# Variants of a minibinder against a STAS/SEC14 domain-containing protein

The target was a bacterial STAS/SEC14 domain-containing protein.

Target sequence: MTLQAHGHFKMQRQGQVLICQPSGPFNLMGAMAYESAFSQQFAQLRDAPWGIVEVATEFEAAGPEVLARFRRQFGWCAANGCAFLAVVLAGSFKQYLADQIFHDLPFQEVRYFGQTDEALHWLKQQLAAKQA

Starting binder sequence: FPEYDAFRAAVGIELESFKEKVRRDAVVEAAKGDPAAAKRKAERMIREGEQDFNVNFSTFLRYYLQ

A model of the two together, with the target as the first chain:
């Protein structure tokens, strides 16, 4: 029996900013698809510092194996030139899940926002300052 | 739908871990002076976490199985 991927996402690159919009609950197959999308985008990001806007407002949940896998993926991003992470989310359980992923990862800065527009503005500002 | 059931169970493990952490923290907070406030905070956090879990999976199931 082949497991079906659960969890959806949109991923867009705007220069050195990767905008990621996961939605729904994720299983392991869904997390692997998310990882592949990061890898596909990395070829266009690798030559300069970059940042992620993680729009997690529609992210619902993930089990412990999936959270650990997300942590490894974002850790890899931080080790491979991703200097800044802006996270858009609310809610205590969702923040608990996010803490399982992002605590102590080696980004230059991680910041939380209530609105996507604020997160984008901040991250573009950080990248512009870093490259100046 | 055995894949859905297994997946929901896996995410439920994280919900139960969250609830256990909230309960442990409430015991520590109650020892510091206001047991009733600590209990109310813990019950609110647990209720909100359960709502997030149940609403999200109910919505997902409705869309997926239509």
């Amino acid at each position: 029996m082949t497991l079906q991927a659960h969890g959806h996402f949109k991923m867009q690159r705007q220069g050195q900013v990767l905008i990621c919009q996961p939605s729904g609950p994720f299983n392991l197959m869904g997390a692997m698809a998310y990882e592949s999308a990061f890898s596909q985008q990395f070829a266009q990001l690798r030559d300069a510092p970059w940042g992620i806007v993680e729009v997690a407002t529609e992210f619902e949940a993930a089990g412990p194996e999936v959270l650990a896998r997300f942590r490894r993926q974002f850790g890899w991003c931080a080790a491979n030139g991703c200097a800044f992470l802006a996270v858009v989310l609310a809610g205590s359980f969702k923040q608990y899940l996010a803490d399982q992923i992002f605590h102590d990862l080696p980004f230059q800065e991680v910041r939380y926002f209530g609105q996507t527009d604020e997160a984008l503005h901040w991250l573009k500002q950080q990248l512009a300052a870093k490259q100046a | 739908f055995p894949e859905y059931d297994a997946f929901r169970a896996a995410v439920g493990i994280e919900l139960e871990s969250f609830k256990e952490k909230v309960r442990r923290d409430a015991v520590v907070e109650a020892a510091k002076g206001d047991p009733a406030a600590a209990k109310r905070k813990a019950e609110r956090m647990i209720r909100e976490g359960e709502q997030d879990f149940n609403v999200n999976f109910s919505t997902f199931l409705r869309y997926y199985l239509q």

Binding was never measured; all structures and outcomes here are computed predictions.

## 1. Binder positions 7 and 64

Tighter binding than the starting design's was computed for F to L at position 7 with Y to S at position 64. In the binder's first helix, F7 had rested against target P25, F26 and N27, whereas L7 only grazed target G63. In the second helix, S64 gave up the tyrosine's hydrogen bond to target Q4 and most of its contact with H6. Binder T59 newly met target E60, but the contacts did not clearly explain the gain. This variant became the template.

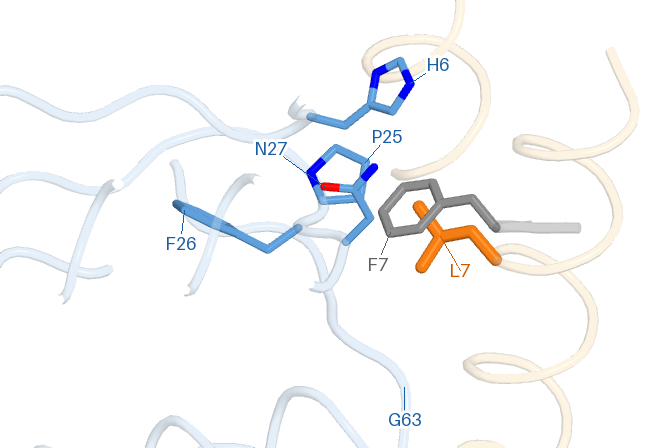
F to L at position 7, with the old side chain in gray, the new one in orange, and target H6, P25, F26, N27 and G63 in blue. Only one of the repeated predictions is pictured each time, with dashes for its possible hydrogen bonds; the text goes by what most predictions agree on, which may be fewer bonds.

## 2. Binder positions 57 and 63

With F to R at position 57 and Y to T at position 63, the binder was predicted to rank alongside the template. Neither residue at 57 made lasting contact with the target. Binder T63 lost the tyrosine's packing against target G24 and P25, while binder E14 gained a hydrogen bond to target Q100. The ring at 63 was perhaps dispensable, or its loss was offset. The template was kept.

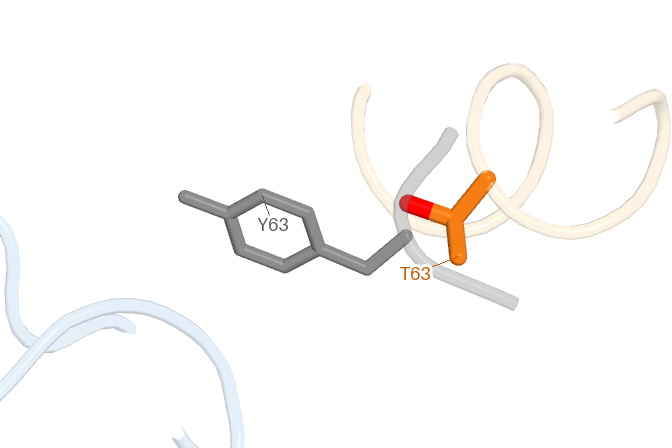
Y to T at position 63, with the old binder laid onto the new pose and no target residue near enough to draw.

## 3. Binder positions 17 and 56

The variant combining S to G at position 17 and N to A at position 56 was expected to bind more tightly than the template. Position 17 only brushed target Y96, before and after. Binder A56 still packed against target E60, though without the asparagine's hydrogen bond to its backbone. Binder I13 now reached target P64, and binder E14 reached target G63. Smaller residues may have let the helices settle closer, but neither change could be credited alone. Both were carried forward.

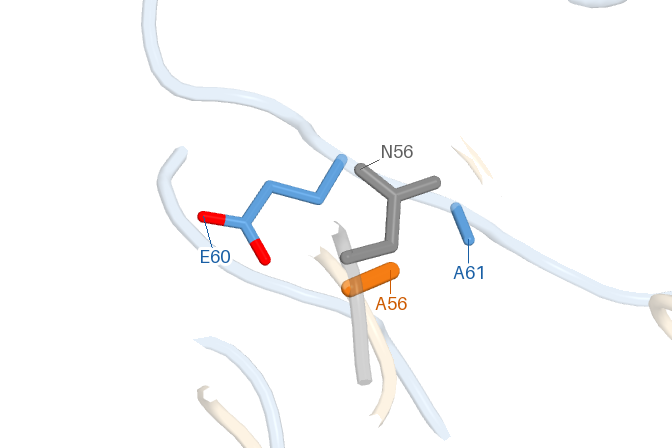
N to A at position 56, with target E60 and A61.

## 4. Binder position 7

L to F at position 7 made for a better predicted binder. In the template, L7 had lain against target F26 and N27. The restored phenylalanine sat on target P25 instead, which binder T59 now also touched. Aromatic rings stack well on proline, a plausible source of the gain. The result also suggested that variant 1 had owed its advantage to S64, although the background had since changed. F7 entered the template.

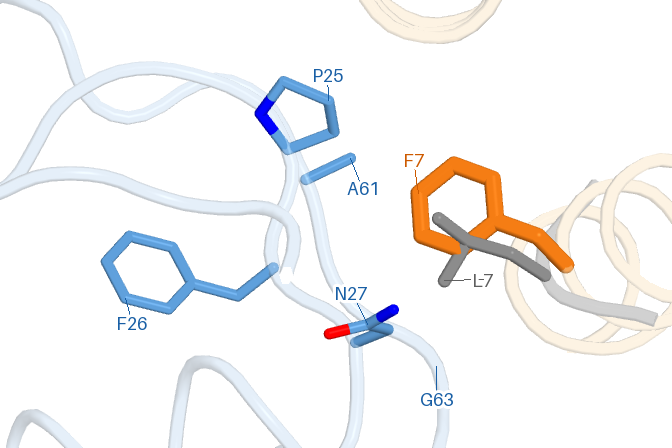
L to F at position 7, with target P25, F26, N27, A61 and G63.

## 5. Binder positions 13 and 64

With I to G at position 13 and S to T at position 64, modelled binding trailed far behind the template's. Binder G13 lost the isoleucine's contact with target P64, and binder T64 lost the hydrogen bond that serine had by then formed with target H6. The binder shifted, taking its F7 off target P25 and its V11 off target A61 and A62. Glycine may also have loosened the helix, but the two effects were not separated. Neither change was kept.

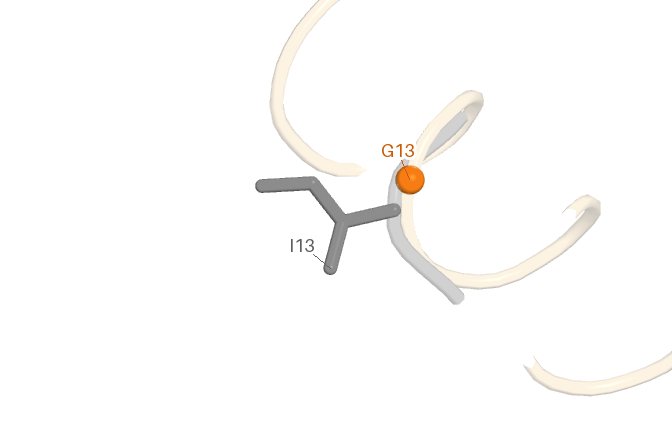
I to G at position 13, with the old binder overlaid on the new pose and no target residue within drawing range.

## 6. Binder positions 11 and 17

Much weaker binding was computed for V to Q at position 11 with G to I at position 17. Binder V11 had fitted against target A61 and A62; glutamine merely skimmed A62, L67, F93 and L97. Position 17 stayed at the fringe of target Y96, and binder I13 and E14 lost packing on target G63, P64 and L67. A long polar side chain probably suited the small alanine patch poorly, though I17 may have contributed. The template stood.

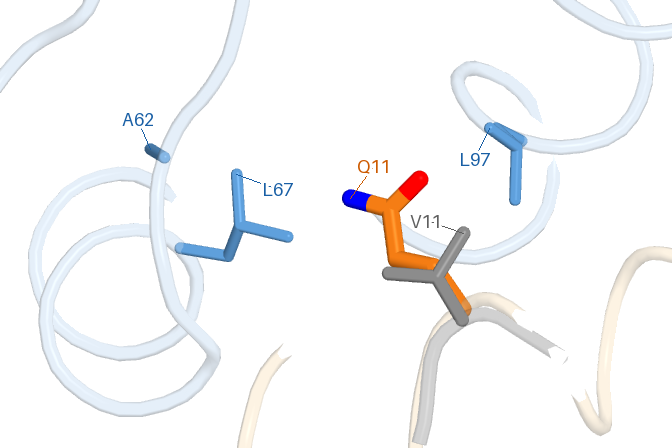
V to Q at position 11, with target A62, L67 and L97 and the old binder laid onto the new pose.

## 7. Binder positions 13 and 55

With I to M at position 13 and V to E at position 55, the binder ranked below the template in prediction. Binder M13 did not hold the contact with target P64, and binder E14 left target G63. Position 55 remained just within reach of target E60, but now carried a like charge. Lost packing, repulsion or both could have been responsible, and the pair was dropped.

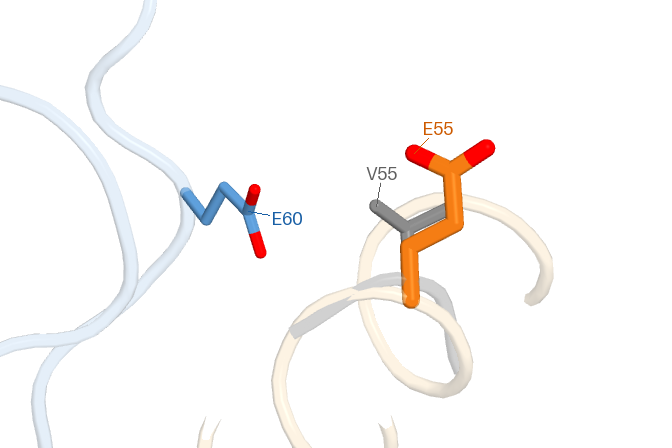
V to E at position 55, with target E60.

## 8. Binder position 56

Taken alone, A to E at position 56 was expected to leave binding far weaker than the template's. Alanine had sat against target E60, while glutamate made only glancing contact with E60 and A61. The binder moved, its F7 leaving target P25 and its V11 leaving target A61 and A62. Extra bulk and a negative charge beside an acidic residue were both plausible causes. A56 was retained.

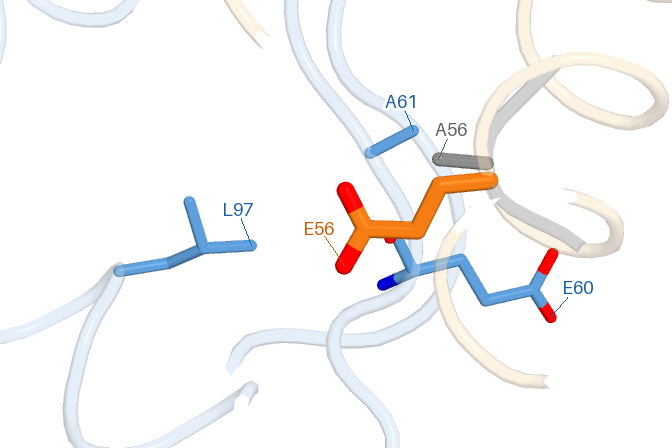
A to E at position 56, with target E60, A61 and L97 and the old binder overlaid on the new pose.

## 9. Binder positions 14 and 55

E to L at position 14 with V to H at position 55 made for an essentially unchanged predicted binder. Leucine kept the glutamate's contacts with target G63, P64, L67 and L97, though not F93, suggesting that E14 had served largely through its nonpolar stem. Binder H55 hydrogen-bonded to target E60, while binder I13 lost target P64. Gains and losses may have cancelled, and the template was not replaced.

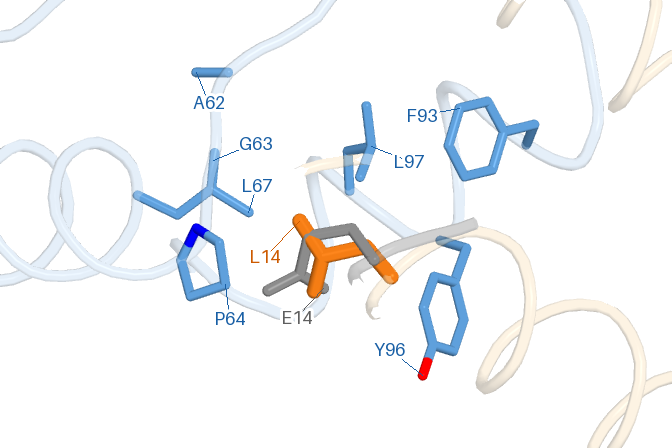
E to L at position 14, with target A62, G63, P64, L67, F93, Y96 and L97.

## 10. Binder positions 10 and 14

With A to L at position 10 and E to L at position 14, predicted binding fell short of the template's. Binder A10 had lightly touched target G63 and P64; L10 grazed target L67 instead. In an altered pose, binder L14 moved onto target Y96, L97 and Q100, and binder F7 and V11 lost their usual partners. Since L14 had been tolerated in variant 9, bulk at 10 seemed the likelier cause, though it was not tested alone. Both changes were set aside.

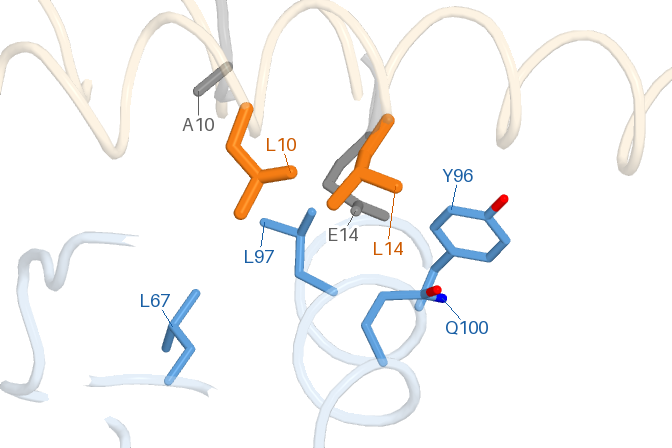
A to L at position 10 and E to L at position 14, with target L67, Y96, L97 and Q100 and the old binder laid onto the new pose.

## 11. Binder position 17

Far weaker binding was computed for G to F at position 17. Like glycine, the ring hardly touched target Y96. Elsewhere, binder F7 traded target P25 for A61, and binder V11 traded target A61 and A62 for F93. The large side chain seemed to disturb the seating of the first helix without adding useful packing of its own. G17 stayed.

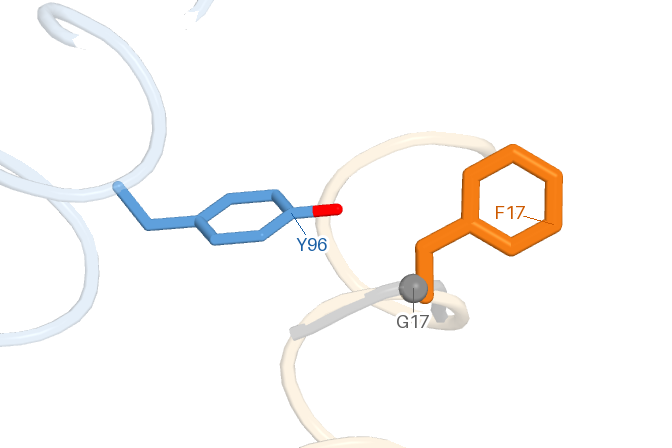
G to F at position 17, with target Y96 and the old binder overlaid on the new pose.

## 12. Binder position 15

With L to E at position 15, the binder was predicted to rank far below the template. Leucine had packed against target F93. The variant could not be placed reliably on the target, so its contacts could not be read. A charge facing an aromatic, water-excluding surface was probably costly, and it may also have unsettled the binder's fold. L15 was kept.

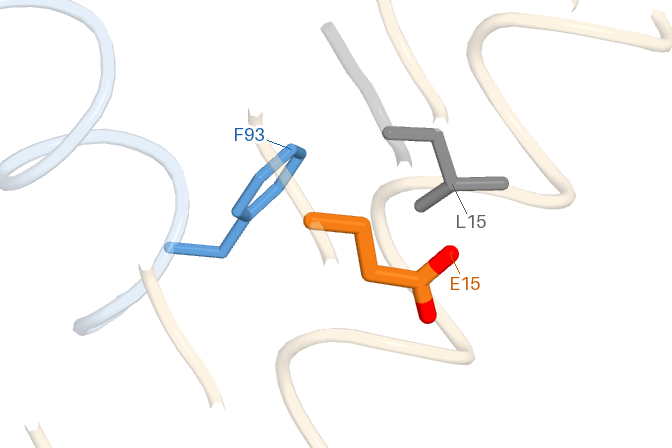
L to E at position 15, with target F93.

## 13. Binder positions 60 and 63

The variant with F to T at position 60 and Y to S at position 63 was expected to bind less tightly than the template. Binder F60 had covered target H6 and P25, which threonine scarcely reached. Binder Y63 had packed against target H6 and H8 and hydrogen-bonded to H8; serine only brushed Q4 and H6. Removing both rings probably left this patch underfilled, even though binder F7 picked up target H6, F26 and N27. Neither change was adopted.

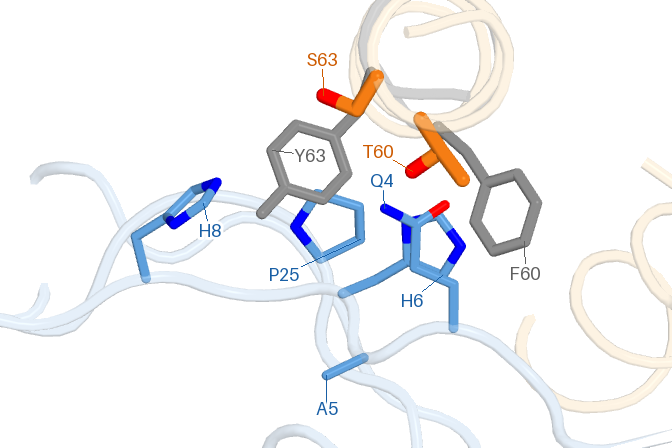
F to T at position 60 and Y to S at position 63, with target Q4, A5, H6, H8 and P25.

## 14. Binder position 7

F to M at position 7 made for a worse binder in the model. Methionine touched target H6, F26 and N27 as well as P25, while binder T59 lost its contact with P25. Wider contact thus brought no benefit. As in the comparison with leucine, a flat, rigid ring appeared to suit the proline better than an aliphatic chain. The template kept F7.

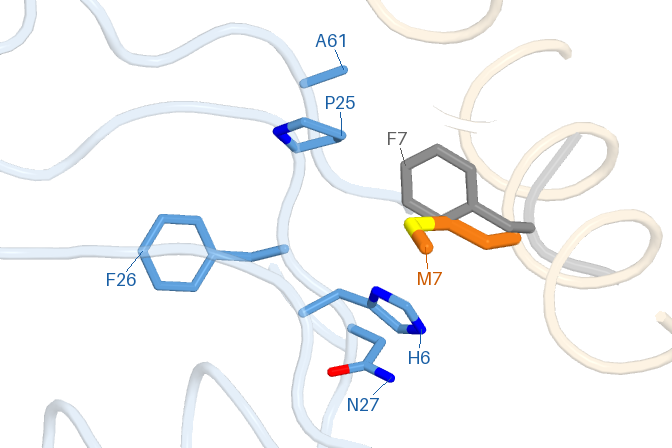
F to M at position 7, with target H6, P25, F26, N27 and A61.

## 15. Binder position 11

With V to M at position 11, computed binding lagged far behind the template's. Methionine retained the valine's contacts with target A61 and A62 and added F93, so the contacts did not explain the drop. Together with the glutamine variant, it hinted that the site had room only for a compact side chain. V11 remained.

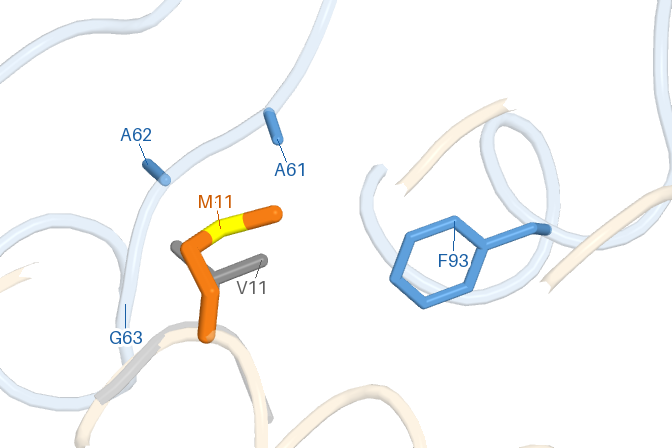
V to M at position 11, with target A61, A62, G63 and F93.

## 16. Binder position 56

Much weaker binding was computed for A to K at position 56. Where alanine had packed against target E60, lysine hydrogen-bonded to the backbone of target F59 and E60. The binder was displaced, however, with its F7 off target P25 and its V11 off target A61 and A62. Because opposite charges had fared alike here, size seemed the more likely problem. The change was discarded.

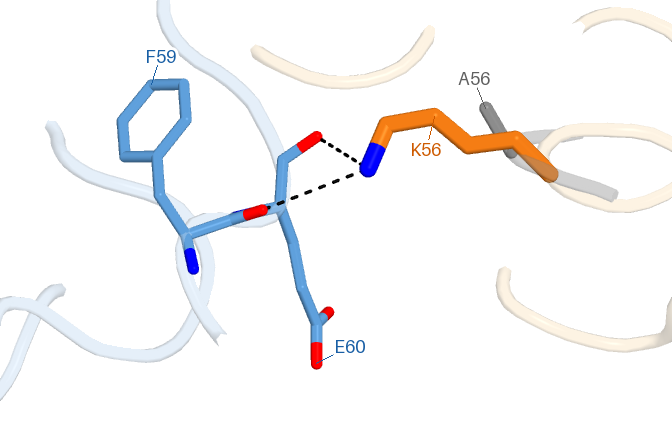
A to K at position 56, with target F59 and E60 and the old binder laid onto the new pose.

## 17. Binder position 63

With Y to E at position 63, the binder was predicted to rank far above the template. Tyrosine had lain against target H6 and H8, with a hydrogen bond to H8. Glutamate kept the packing on H6, hydrogen-bonded to it, and added a backbone hydrogen bond with target Q4. A carboxylate is a good partner for histidine, and these bonds may have secured the target's N-terminal loop in a way that the shorter threonine and serine had not. This variant became the template.

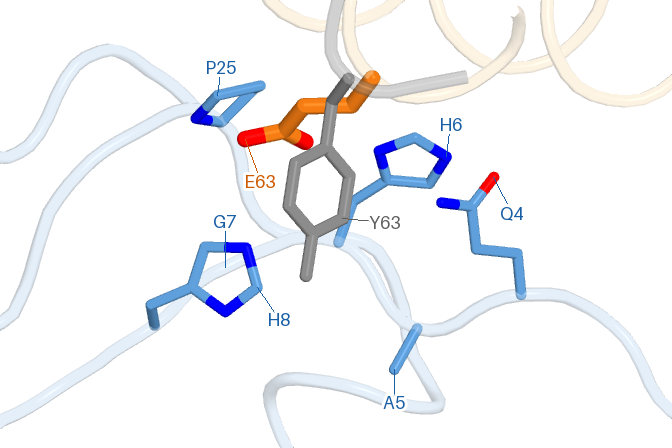
Y to E at position 63, with target Q4, A5, H6, G7, H8 and P25.

## 18. Binder position 55

Taken alone, V to K at position 55 was expected to give binding about as tight as the template's. Both side chains packed against target E60, and lysine formed no salt bridge with it. The position probably lay at the rim, where water weakens the attraction between charges. V55 was left in place.

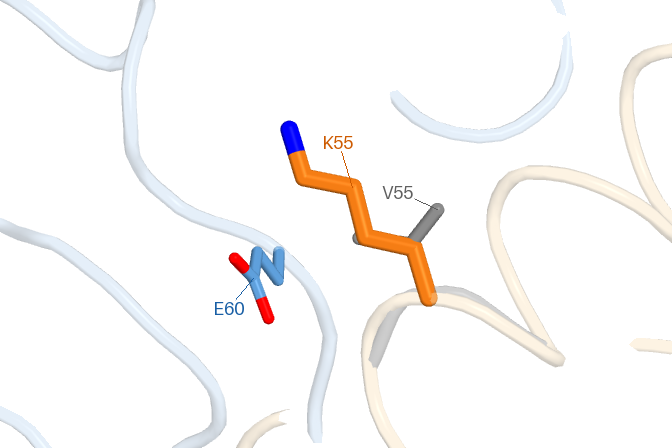
V to K at position 55, with target E60.

## 19. Binder positions 7 and 56

F to S at position 7 with A to I at position 56 made for a far worse predicted binder. Serine exchanged the ring's packing on target P25 for hydrogen bonds to the backbone of target A62 and G63. Isoleucine touched target A61 as well as E60, but binder V11 lost target A61 and A62, and binder I13 lost target P64. Losing the ring and crowding position 56 could each have contributed. Neither change was kept.

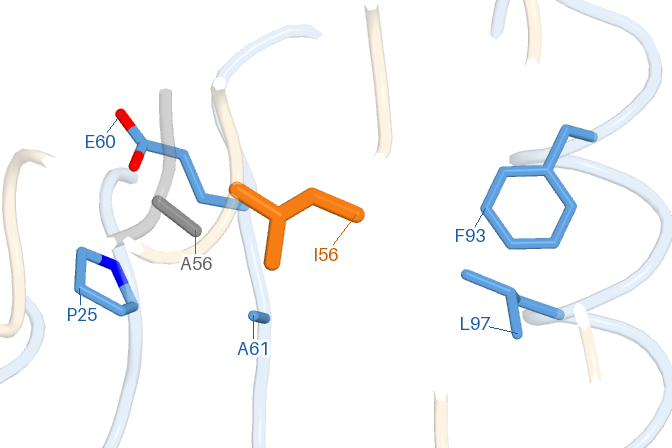
A to I at position 56, with target P25, E60, A61, F93 and L97.

## The final design and what the predictions favored

The best design was variant 17, predicted to bind far better than the start. It carried S to G at position 17, N to A at position 56, Y to E at position 63 and Y to S at position 64, and its interface was modelled with confidence.

Final binder sequence: FPEYDAFRAAVGIELEGFKEKVRRDAVVEAAKGDPAAAKRKAERMIREGEQDFNVAFSTFLRESLQ

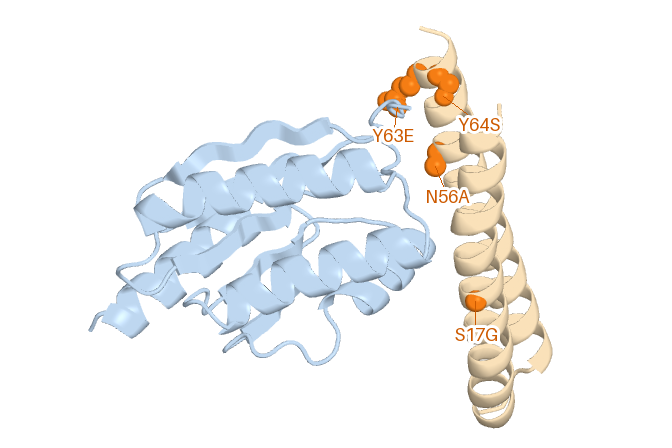
The whole final complex, with the target in pale blue, the binder in pale orange and the side chains that differ from the start as orange spheres.

On the binder's first helix, the predictions favored a largely nonpolar face: an aromatic ring at 7 on target P25, a compact valine at 11 on target A61 and A62, isoleucine at 13 on target P64, and leucine at 15 on target F93. Binder E14 spanned target G63, P64, L67, F93 and L97. Binder F18 and K21, never varied, lay against target Y96.

On the second helix, they favored alanine at 56 against target E60 and, most clearly, glutamate at 63 bonding to target Q4 and H6. Binder F60 and S64 also met target H6, though their support, like that for I13, came only from paired changes.

The predictions disfavored longer side chains at binder positions 11 and 56, bulk at 17 and possibly 10, a negative charge at 15, and loss of the ring at 7. Many of the poorer variants gained contacts elsewhere, but these never made up for pulling binder V11 away from target A61 and A62.